# Fitting a helical minibinder to an ACT domain

The surface this binder covers belongs to an ACT domain-containing protein from Alphaproteobacteria. It comprises a largely nonpolar helix face, neighboring beta strands and the adjoining loops. The binder is a three-helix miniprotein of 79 residues.

Target sequence: MTAFLGASPVSNYQIVSCFSVSAAVDPSVMPRVMAVFAQLGFVPDKWYSTIDGLDGDKLIIDIQMGGLNGSQAEHLAQSIRQIVQVDTVLTSEKRPLATLAHD

Starting binder sequence: MNFLREFVRLLAKKLGKDVEVDEDMTPEELLRIADEIVRSTPNALEIFQSMQKSYQELFRRAARERAGEEEEEEEEEED

Co-folded model of the target and the binder:
């Protein structure tokens, strides 16, 4: 491994999980999605919501959170899908181009 | 820190609702309060959108407080 990250690589390795929630335009969706994170003790790093769609008929909530592994991110997504107003939850990961900090 | 609790307090204050939010409330109880406030408020979604920066700052502060309330580490080789 030839990556270099400085002296303290442990705290700098995190995958950023991204959730794109598409839901009915219902303001109760916002706190419901927040509660999913809060119930598990997770705190999102970024939260952005907007109304999208041709007639403004979809609420899109984009959430980013680092420090989740794949199982945790999937669990969150499945929990969000339990919300009746939520149509879809797309997940993705942003891997920081972290050099592999060994040595 | 329970960011949902702070969100519900912010929402209630913004919308002029007098609701009691205890420190020991569960996220489910907080959700019920938020849902009632939202359902009783016309245009609540538009108000949520106007509060977008407040949400982002709330989350950023909560995340920093969990990390020890210092942001000394976040810039270190974060790429």
């Amino acid at each position: 491994m030839t990556a270099f990250l400085g002296a303290s690589p442990v705290s700098n390795y995190q995958i950023v999980s991204c959730f794109s929630v598409s839901a009915a335009v219902d303001p109760s969706v916002m706190p419901r999605v927040m509660a999913v994170f809060a119930q598990l003790g997770f705190v999102p790093d970024k939260w952005y919501s907007t109304i999208d769609g041709l007639d403004g008929d979809k609420l899109i909530i984009d959430i980013q959170m680092g420090g989740l592994n794949g199982s945790q991110a999937e669990h969150l997504a499945q929990s969000i899908r339990q919300i009746v107003q939520v149509d879809t939850v797309l997940t993705s990961e942003k891997r920081p181009l972290a050099t592999l900090a060994h040595d | 820190m329970n960011f949902l609790r702070e969100f519900v307090r912010l929402l209630a204050k913004k919308l002029g609702k007098d609701v009691e939010v205890d420190e020991d409330m569960t996220p489910e109880e907080l959700l019920r309060i938020a849902d009632e406030i939202v359902r009783s408020t016309p245009n609540a979604l538009e108000i949520f959108q106007s509060m977008q920066k407040s949400y982002q700052e709330l989350f950023r502060r909560a995340a920093r407080e969990r990390a020890g309330e210092e942001e000394e580490e976040e810039e270190e080789e974060e790429d």

All structures and binding effects here are predicted from computer models of the interface, not measured. Each step mutates the incumbent, meaning the best design so far, and is compared with it. Mutations are always in the binder, and target residues are marked as such.

## Helix 1 and the flanks of helix 3

Step 1. What is your call on R66Y+E73Q: keep, cut, or indifferent?

Result: Indifferent; predicted binding is flat, and the starting design stays. R66, late in helix 3, hydrogen-bonds to the backbone of target G41 and rests against target V43, whereas tyrosine only grazes that glycine. Loop position 73 has no lasting contact in either form. The arginine's contacts therefore seem dispensable.

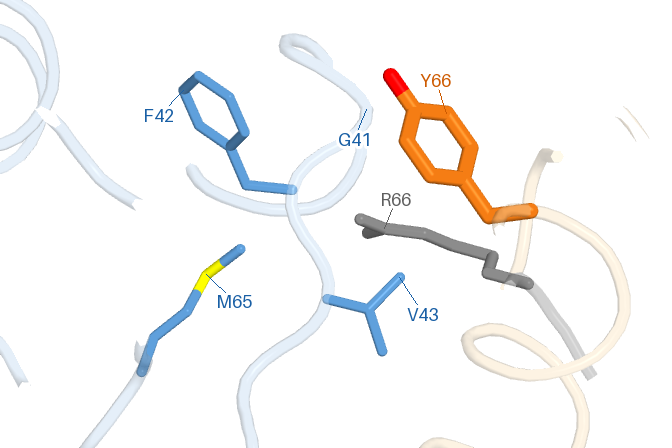
R66Y near target G41, F42 and V43, with the old side chain in gray, the new one in orange and target residues in blue. Only one of the repeated predictions is pictured each time, with dashes for its possible hydrogen bonds; the text follows the consensus of the predictions, so the two can differ.

Step 2. If the incumbent acquires L4M+F7A+Q56N, which direction does binding move?

Result: Upward, the models suggest, and all three mutations carry forward. On helix 1, position 4 shifts from target A35 and A38 to target P31, M34 and A35, while A7 gives up most of phenylalanine's contact with target M34. On helix 3, Q56 only brushes target Y48, but the shorter N56 lies against target W47 and hydrogen-bonds to its backbone. Binder Y55 loses target M30. The new bond is a plausible contributor, though no single mutation can take the credit.

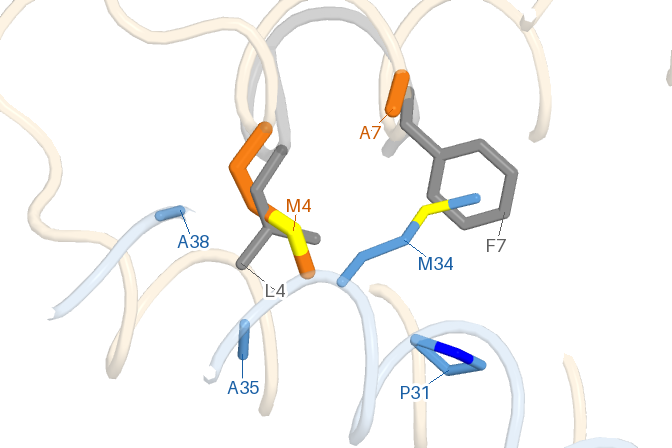
L4M+F7A beside target P31, M34, A35 and A38.

## Helix 3 along the target's strands

Step 3. Is Q49L expected to enhance or reduce affinity?

Result: It is expected to enhance affinity, and L49 joins the incumbent. Glutamine merely skims target S49, T50 and I51. Leucine settles against target M30, S49 and I51, and binder F48 gains target M34. A nonpolar side chain probably suits this spot because it can bury surface against the methionine and isoleucine.

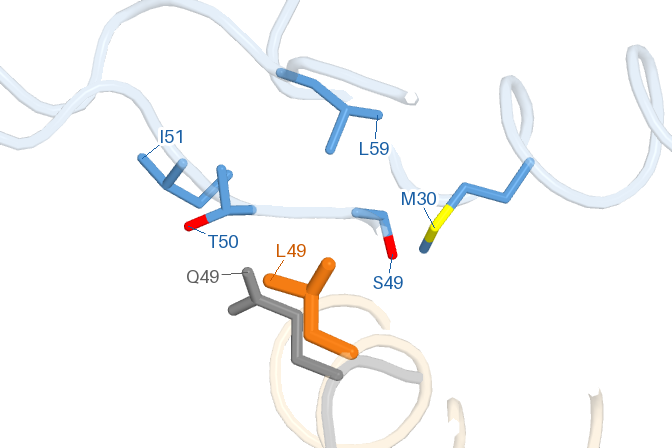
Q49L among target M30, S49, T50 and I51.

Step 4. Would ordering F59W+A62G give you a better binder than you have now?

Result: No, a worse one by prediction, so neither mutation is kept. F59 nestles against target V43, P44 and W47, while the larger tryptophan meets target P44, D45 and K46, a more polar set. G62 loses alanine's contact with target V43, and glycine also tends to destabilize helices. Either mutation could be responsible.

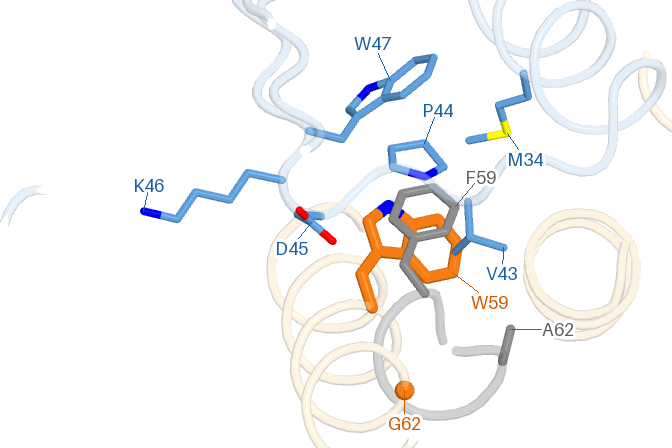
F59W+A62G with target V43, P44, D45, K46 and W47.

Step 5. Can you tell whether F48Y+Q52Y makes this a weaker binder?

Result: Not weaker, just equivalent in the models, and the incumbent stands. Tyrosine at binder position 48 keeps target M30 and P31 but loses target M34. Y52 still leans on target Y48, without glutamine's hydrogen bond to the backbone of target S49. These losses may be minor, or the larger ring at 52 may offset them.

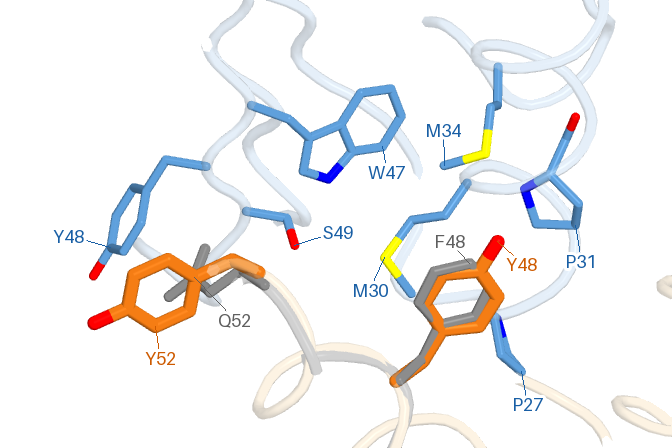
F48Y+Q52Y facing target M30, P31, M34, Y48 and S49.

Step 6. Keep, cut, or indifferent: where does L49A fall?

Result: Cut; computed binding worsens. Alanine is too short to hold leucine's contacts with target M30, S49 and I51. Elsewhere, binder F48 loses target M34 and binder F59 loses target V43. Position 49 appears to need bulk as well as nonpolar character.

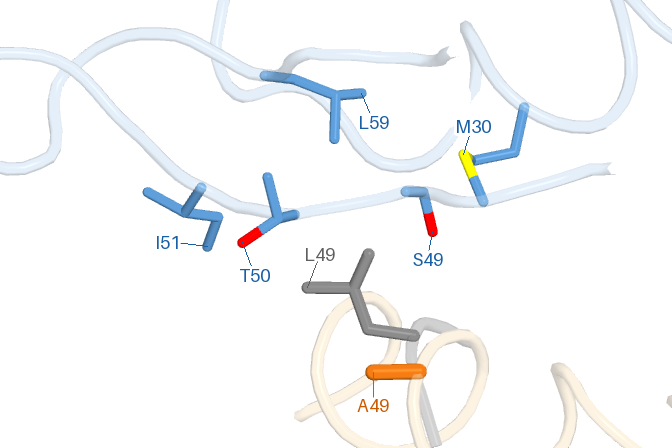
L49A opposite target M30, S49 and I51.

Step 7. Suppose the incumbent takes on F59L: which way does binding go?

Result: Downward, by prediction, so F59 stays. Of the ring's partners, target V43, P44 and W47, leucine retains only the proline. Binder Y55 picks up target W47, apparently without making up the difference. A broad, flat ring probably spans this patch better than a branched aliphatic chain.

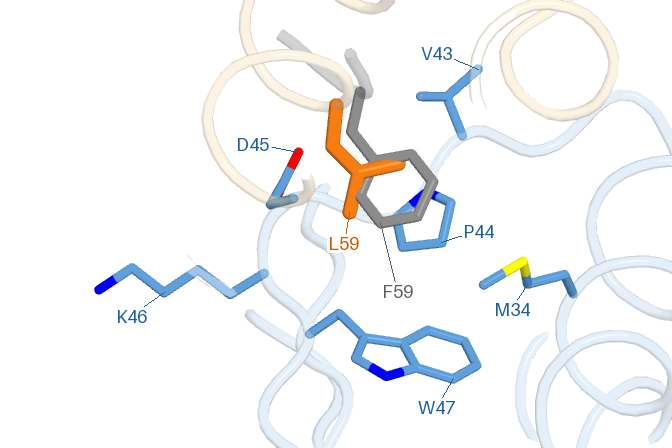
F59L next to target V43, P44 and W47.

Step 8. Should L45I be affinity-enhancing or affinity-reducing?

Result: It is expected to be neither, and L45 remains. Both isomers, early in helix 3, touch target V25, P27 and I51, and isoleucine adds target D26. The site seems to tolerate a change in branching when size and nonpolar character are preserved.

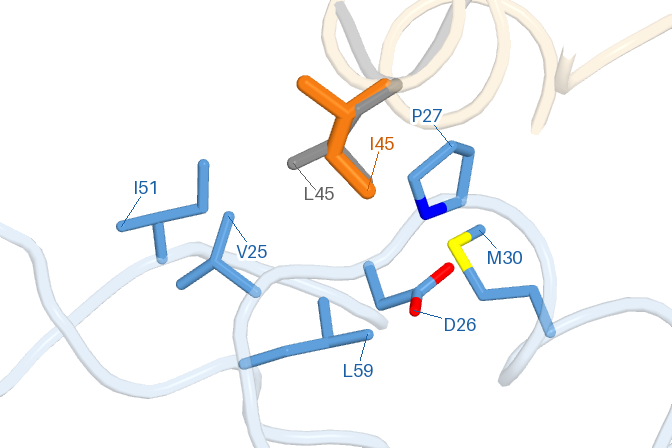
L45I with target V25, D26, P27 and I51.

## The N-terminus and the middle of the interface

Step 9. Would a design with M1S be a better binder than the incumbent?

Result: Yes, it is predicted to be better, and it becomes the incumbent. M1, in the N-terminal loop, has no stable contact with the target, and serine only just reaches target A38. Binder L45 meanwhile loses target V25. The contacts do not explain this gain.

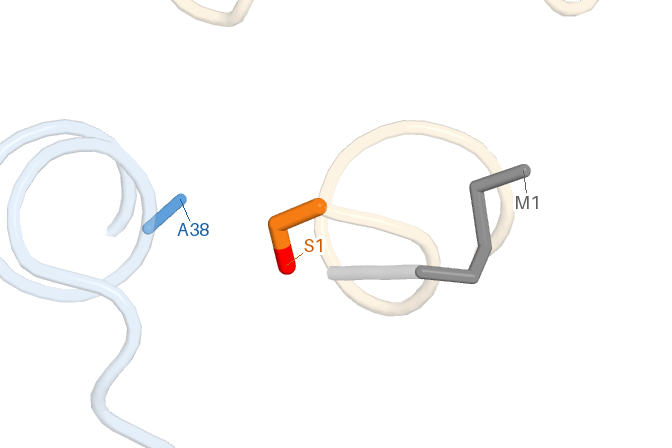
M1S near target A38, with the old binder laid onto the new pose.

Step 10. Might F48Y+Q52W+F59W weaken the binder's hold on the target?

Result: Yes, modelled binding is far weaker, and the set is dropped. The new rings at 48 and 59 keep their predecessors' partners. W52 stays against target Y48 but lacks the hydrogen bond to the backbone of target S49. Binder M4 also loses target P31, and binder A62 loses target V43.

Step 5 tolerates both F48Y and the loss of that bond, so suspicion falls on the bulky tryptophans. F59W appears in two unfavorable steps, but never alone, so its share is uncertain.

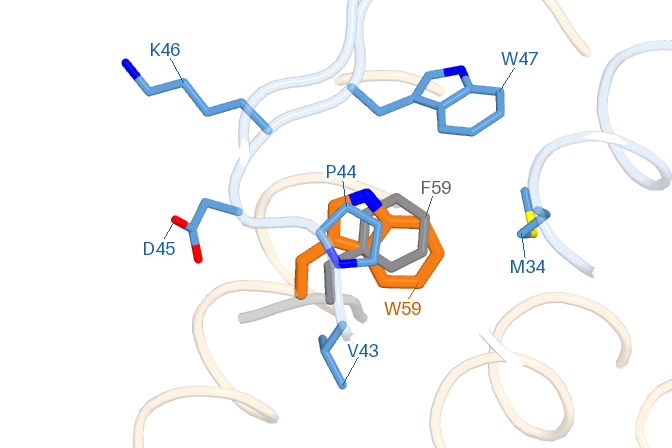
F59W amid target M34, V43, P44 and W47.

Step 11. How would you call L49Q: keep, cut, or indifferent?

Result: Cut; predicted binding worsens. The restored glutamine hydrogen-bonds to the backbone of target S49 but gives up leucine's close fit against target M30, S49 and I51. Binder L45 gains target I51 and L59 without rescuing the design. As in step 3, nonpolar burial seems worth more here than a polar group.

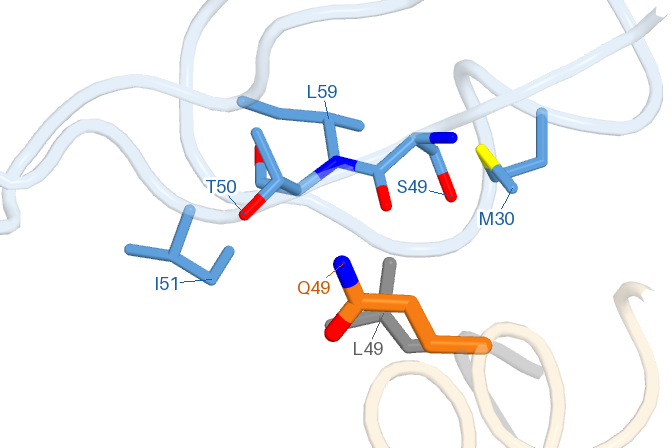
L49Q alongside target M30, S49, I51 and L59.

Step 12. With N56Y added to the incumbent, where does binding head?

Result: Steeply downward in the models, so N56 is retained. Asparagine touches target W47 and bonds to its backbone, whereas tyrosine finds no steady partner. Other contacts rearrange: binder L45, Q52 and A63 gain interactions with target V25, S49 and D45 respectively, while binder M4 loses target P31 and binder A62 loses target V43. This single mutation suggests that a compact amide fits the strand's backbone in a way a large ring cannot.

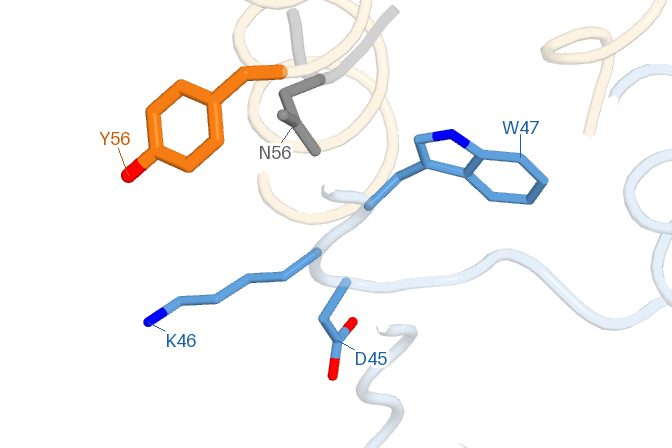
N56Y beside target D45, K46 and W47.

Step 13. Do you expect L49F to raise or lower affinity?

Result: Neither; computed affinity is about the same, and L49 stays. Phenylalanine keeps target S49 and I51 and trades target M30 for target T50 and L59. Binder L45 also reaches target L59. Taken with the alanine and glutamine variants, this suggests that a sizable hydrophobic group matters more than its exact shape.

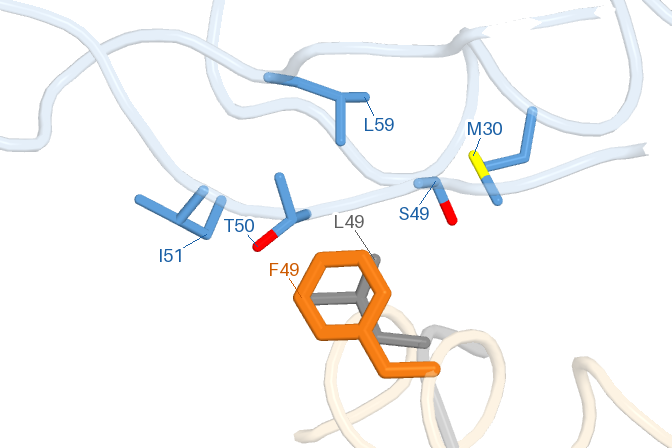
L49F among target M30, S49, T50, I51 and L59.

## The target's helix face and neighboring strand

Step 14. Would ordering M4F+Q52N get you a better binder?

Result: Yes, a better binder by prediction, and both mutations carry forward. F4 covers target M34, A35 and A38, releasing methionine's contact with target P31. N52 preserves glutamine's contact with target Y48 and its bond to the backbone of target S49, and adds a hydrogen bond to that serine's side chain. Binder L49 exchanges target M30 for target T50, and binder A62 loses target V43. The ring lying over small alanines and the added bond could each help, but the step does not separate them.

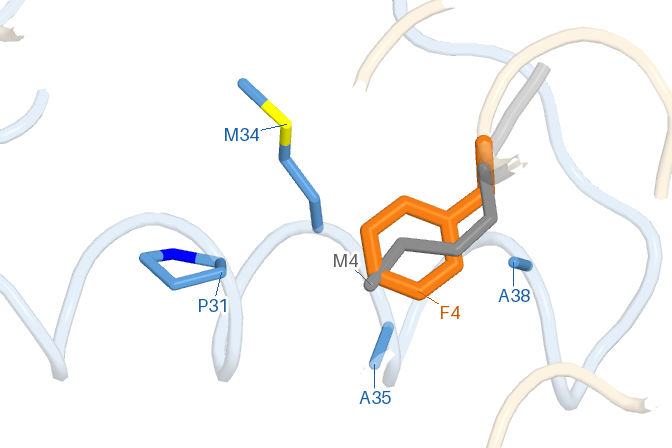
M4F against target P31, M34, A35 and A38.

Step 15. Could you say whether F59Y makes the binder weaker?

Result: Yes, it is predicted to be weaker, and F59 stays. Tyrosine holds on to target P44 and W47 but loses target M34, which phenylalanine reaches in this incumbent. The added hydroxyl may be costly to bury among nonpolar neighbors, or it may nudge the ring out of place.

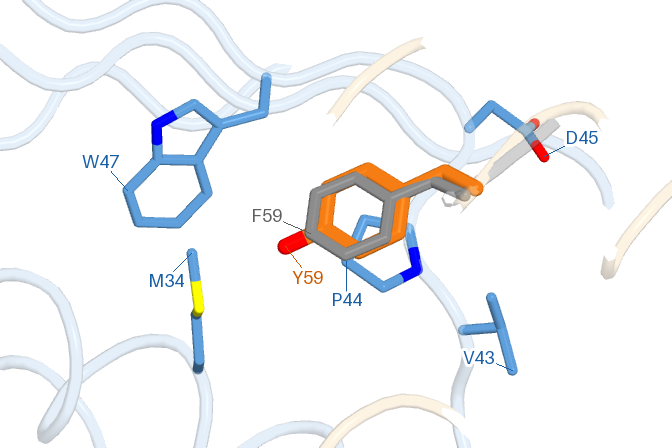
F59Y with target M34, P44 and W47.

Step 16. What is the verdict on N52V: keep, cut, or indifferent?

Result: Cut; modelled binding worsens. Valine touches target S49 and I51 but loses target Y48, and its side chain cannot form asparagine's hydrogen bonds. Among other shifts, binder F48 moves from target P31 and M34 to target P27, and binder L49 loses target S49. Since step 5 tolerates a tyrosine here without those bonds, the lost packing may matter along with the lost polarity.

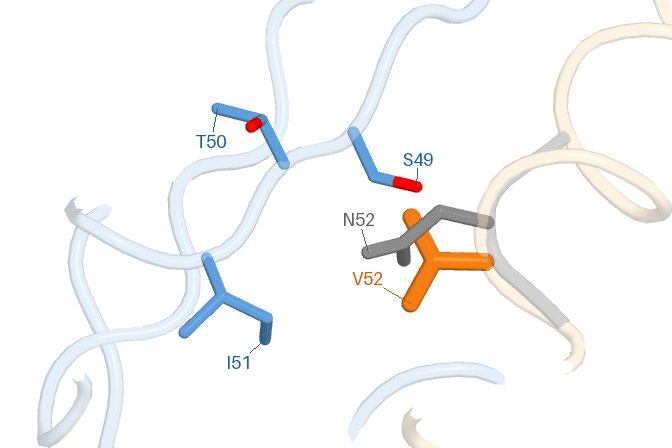
N52V near target S49, T50 and I51, with the old binder laid onto the new pose.

## The whole interface

The best design is the incumbent from step 14, which differs from the start by M1S+L4F+F7A+Q49L+Q52N+Q56N. It is predicted to bind far better than the starting design, and its interface is modelled with confidence.

Final binder sequence: SNFFREAVRLLAKKLGKDVEVDEDMTPEELLRIADEIVRSTPNALEIFLSMNKSYNELFRRAARERAGEEEEEEEEEED

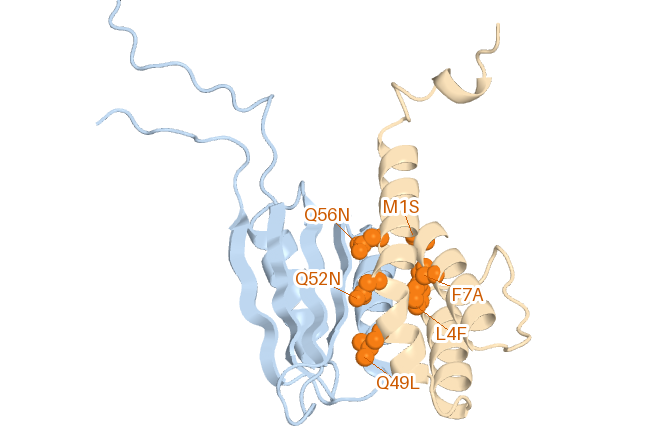
The final complex, with the target in pale blue, the binder in pale orange and the side chains that differ from the start as orange spheres.

## What this target wants from a binder

The predictions favor nonpolar cover for the target's helix, supplied here by binder F3, F4, L31 and F48, with a salt bridge from binder D35 to target R32 alongside. Binder F3, L31 and D35 are never mutated, so their importance is inferred from contacts alone. Serine is favored over methionine at position 1, for no clear structural reason.

Along the target's strand, the models favor short amides at binder positions 52 and 56, placed to hydrogen-bond with the backbone of target S49 and W47. They also favor a substantial hydrophobic residue at 49, either leucine or phenylalanine, and phenylalanine at 59 against target M34, P44 and W47. Position 45 accepts leucine or isoleucine.

The predictions argue against alanine or glutamine at 49, valine at 52, leucine or tyrosine at 59, and especially tyrosine at 56. Tryptophan at 52 or 59 and glycine at 62 also deserve caution, although the evidence against them comes only from combined mutations.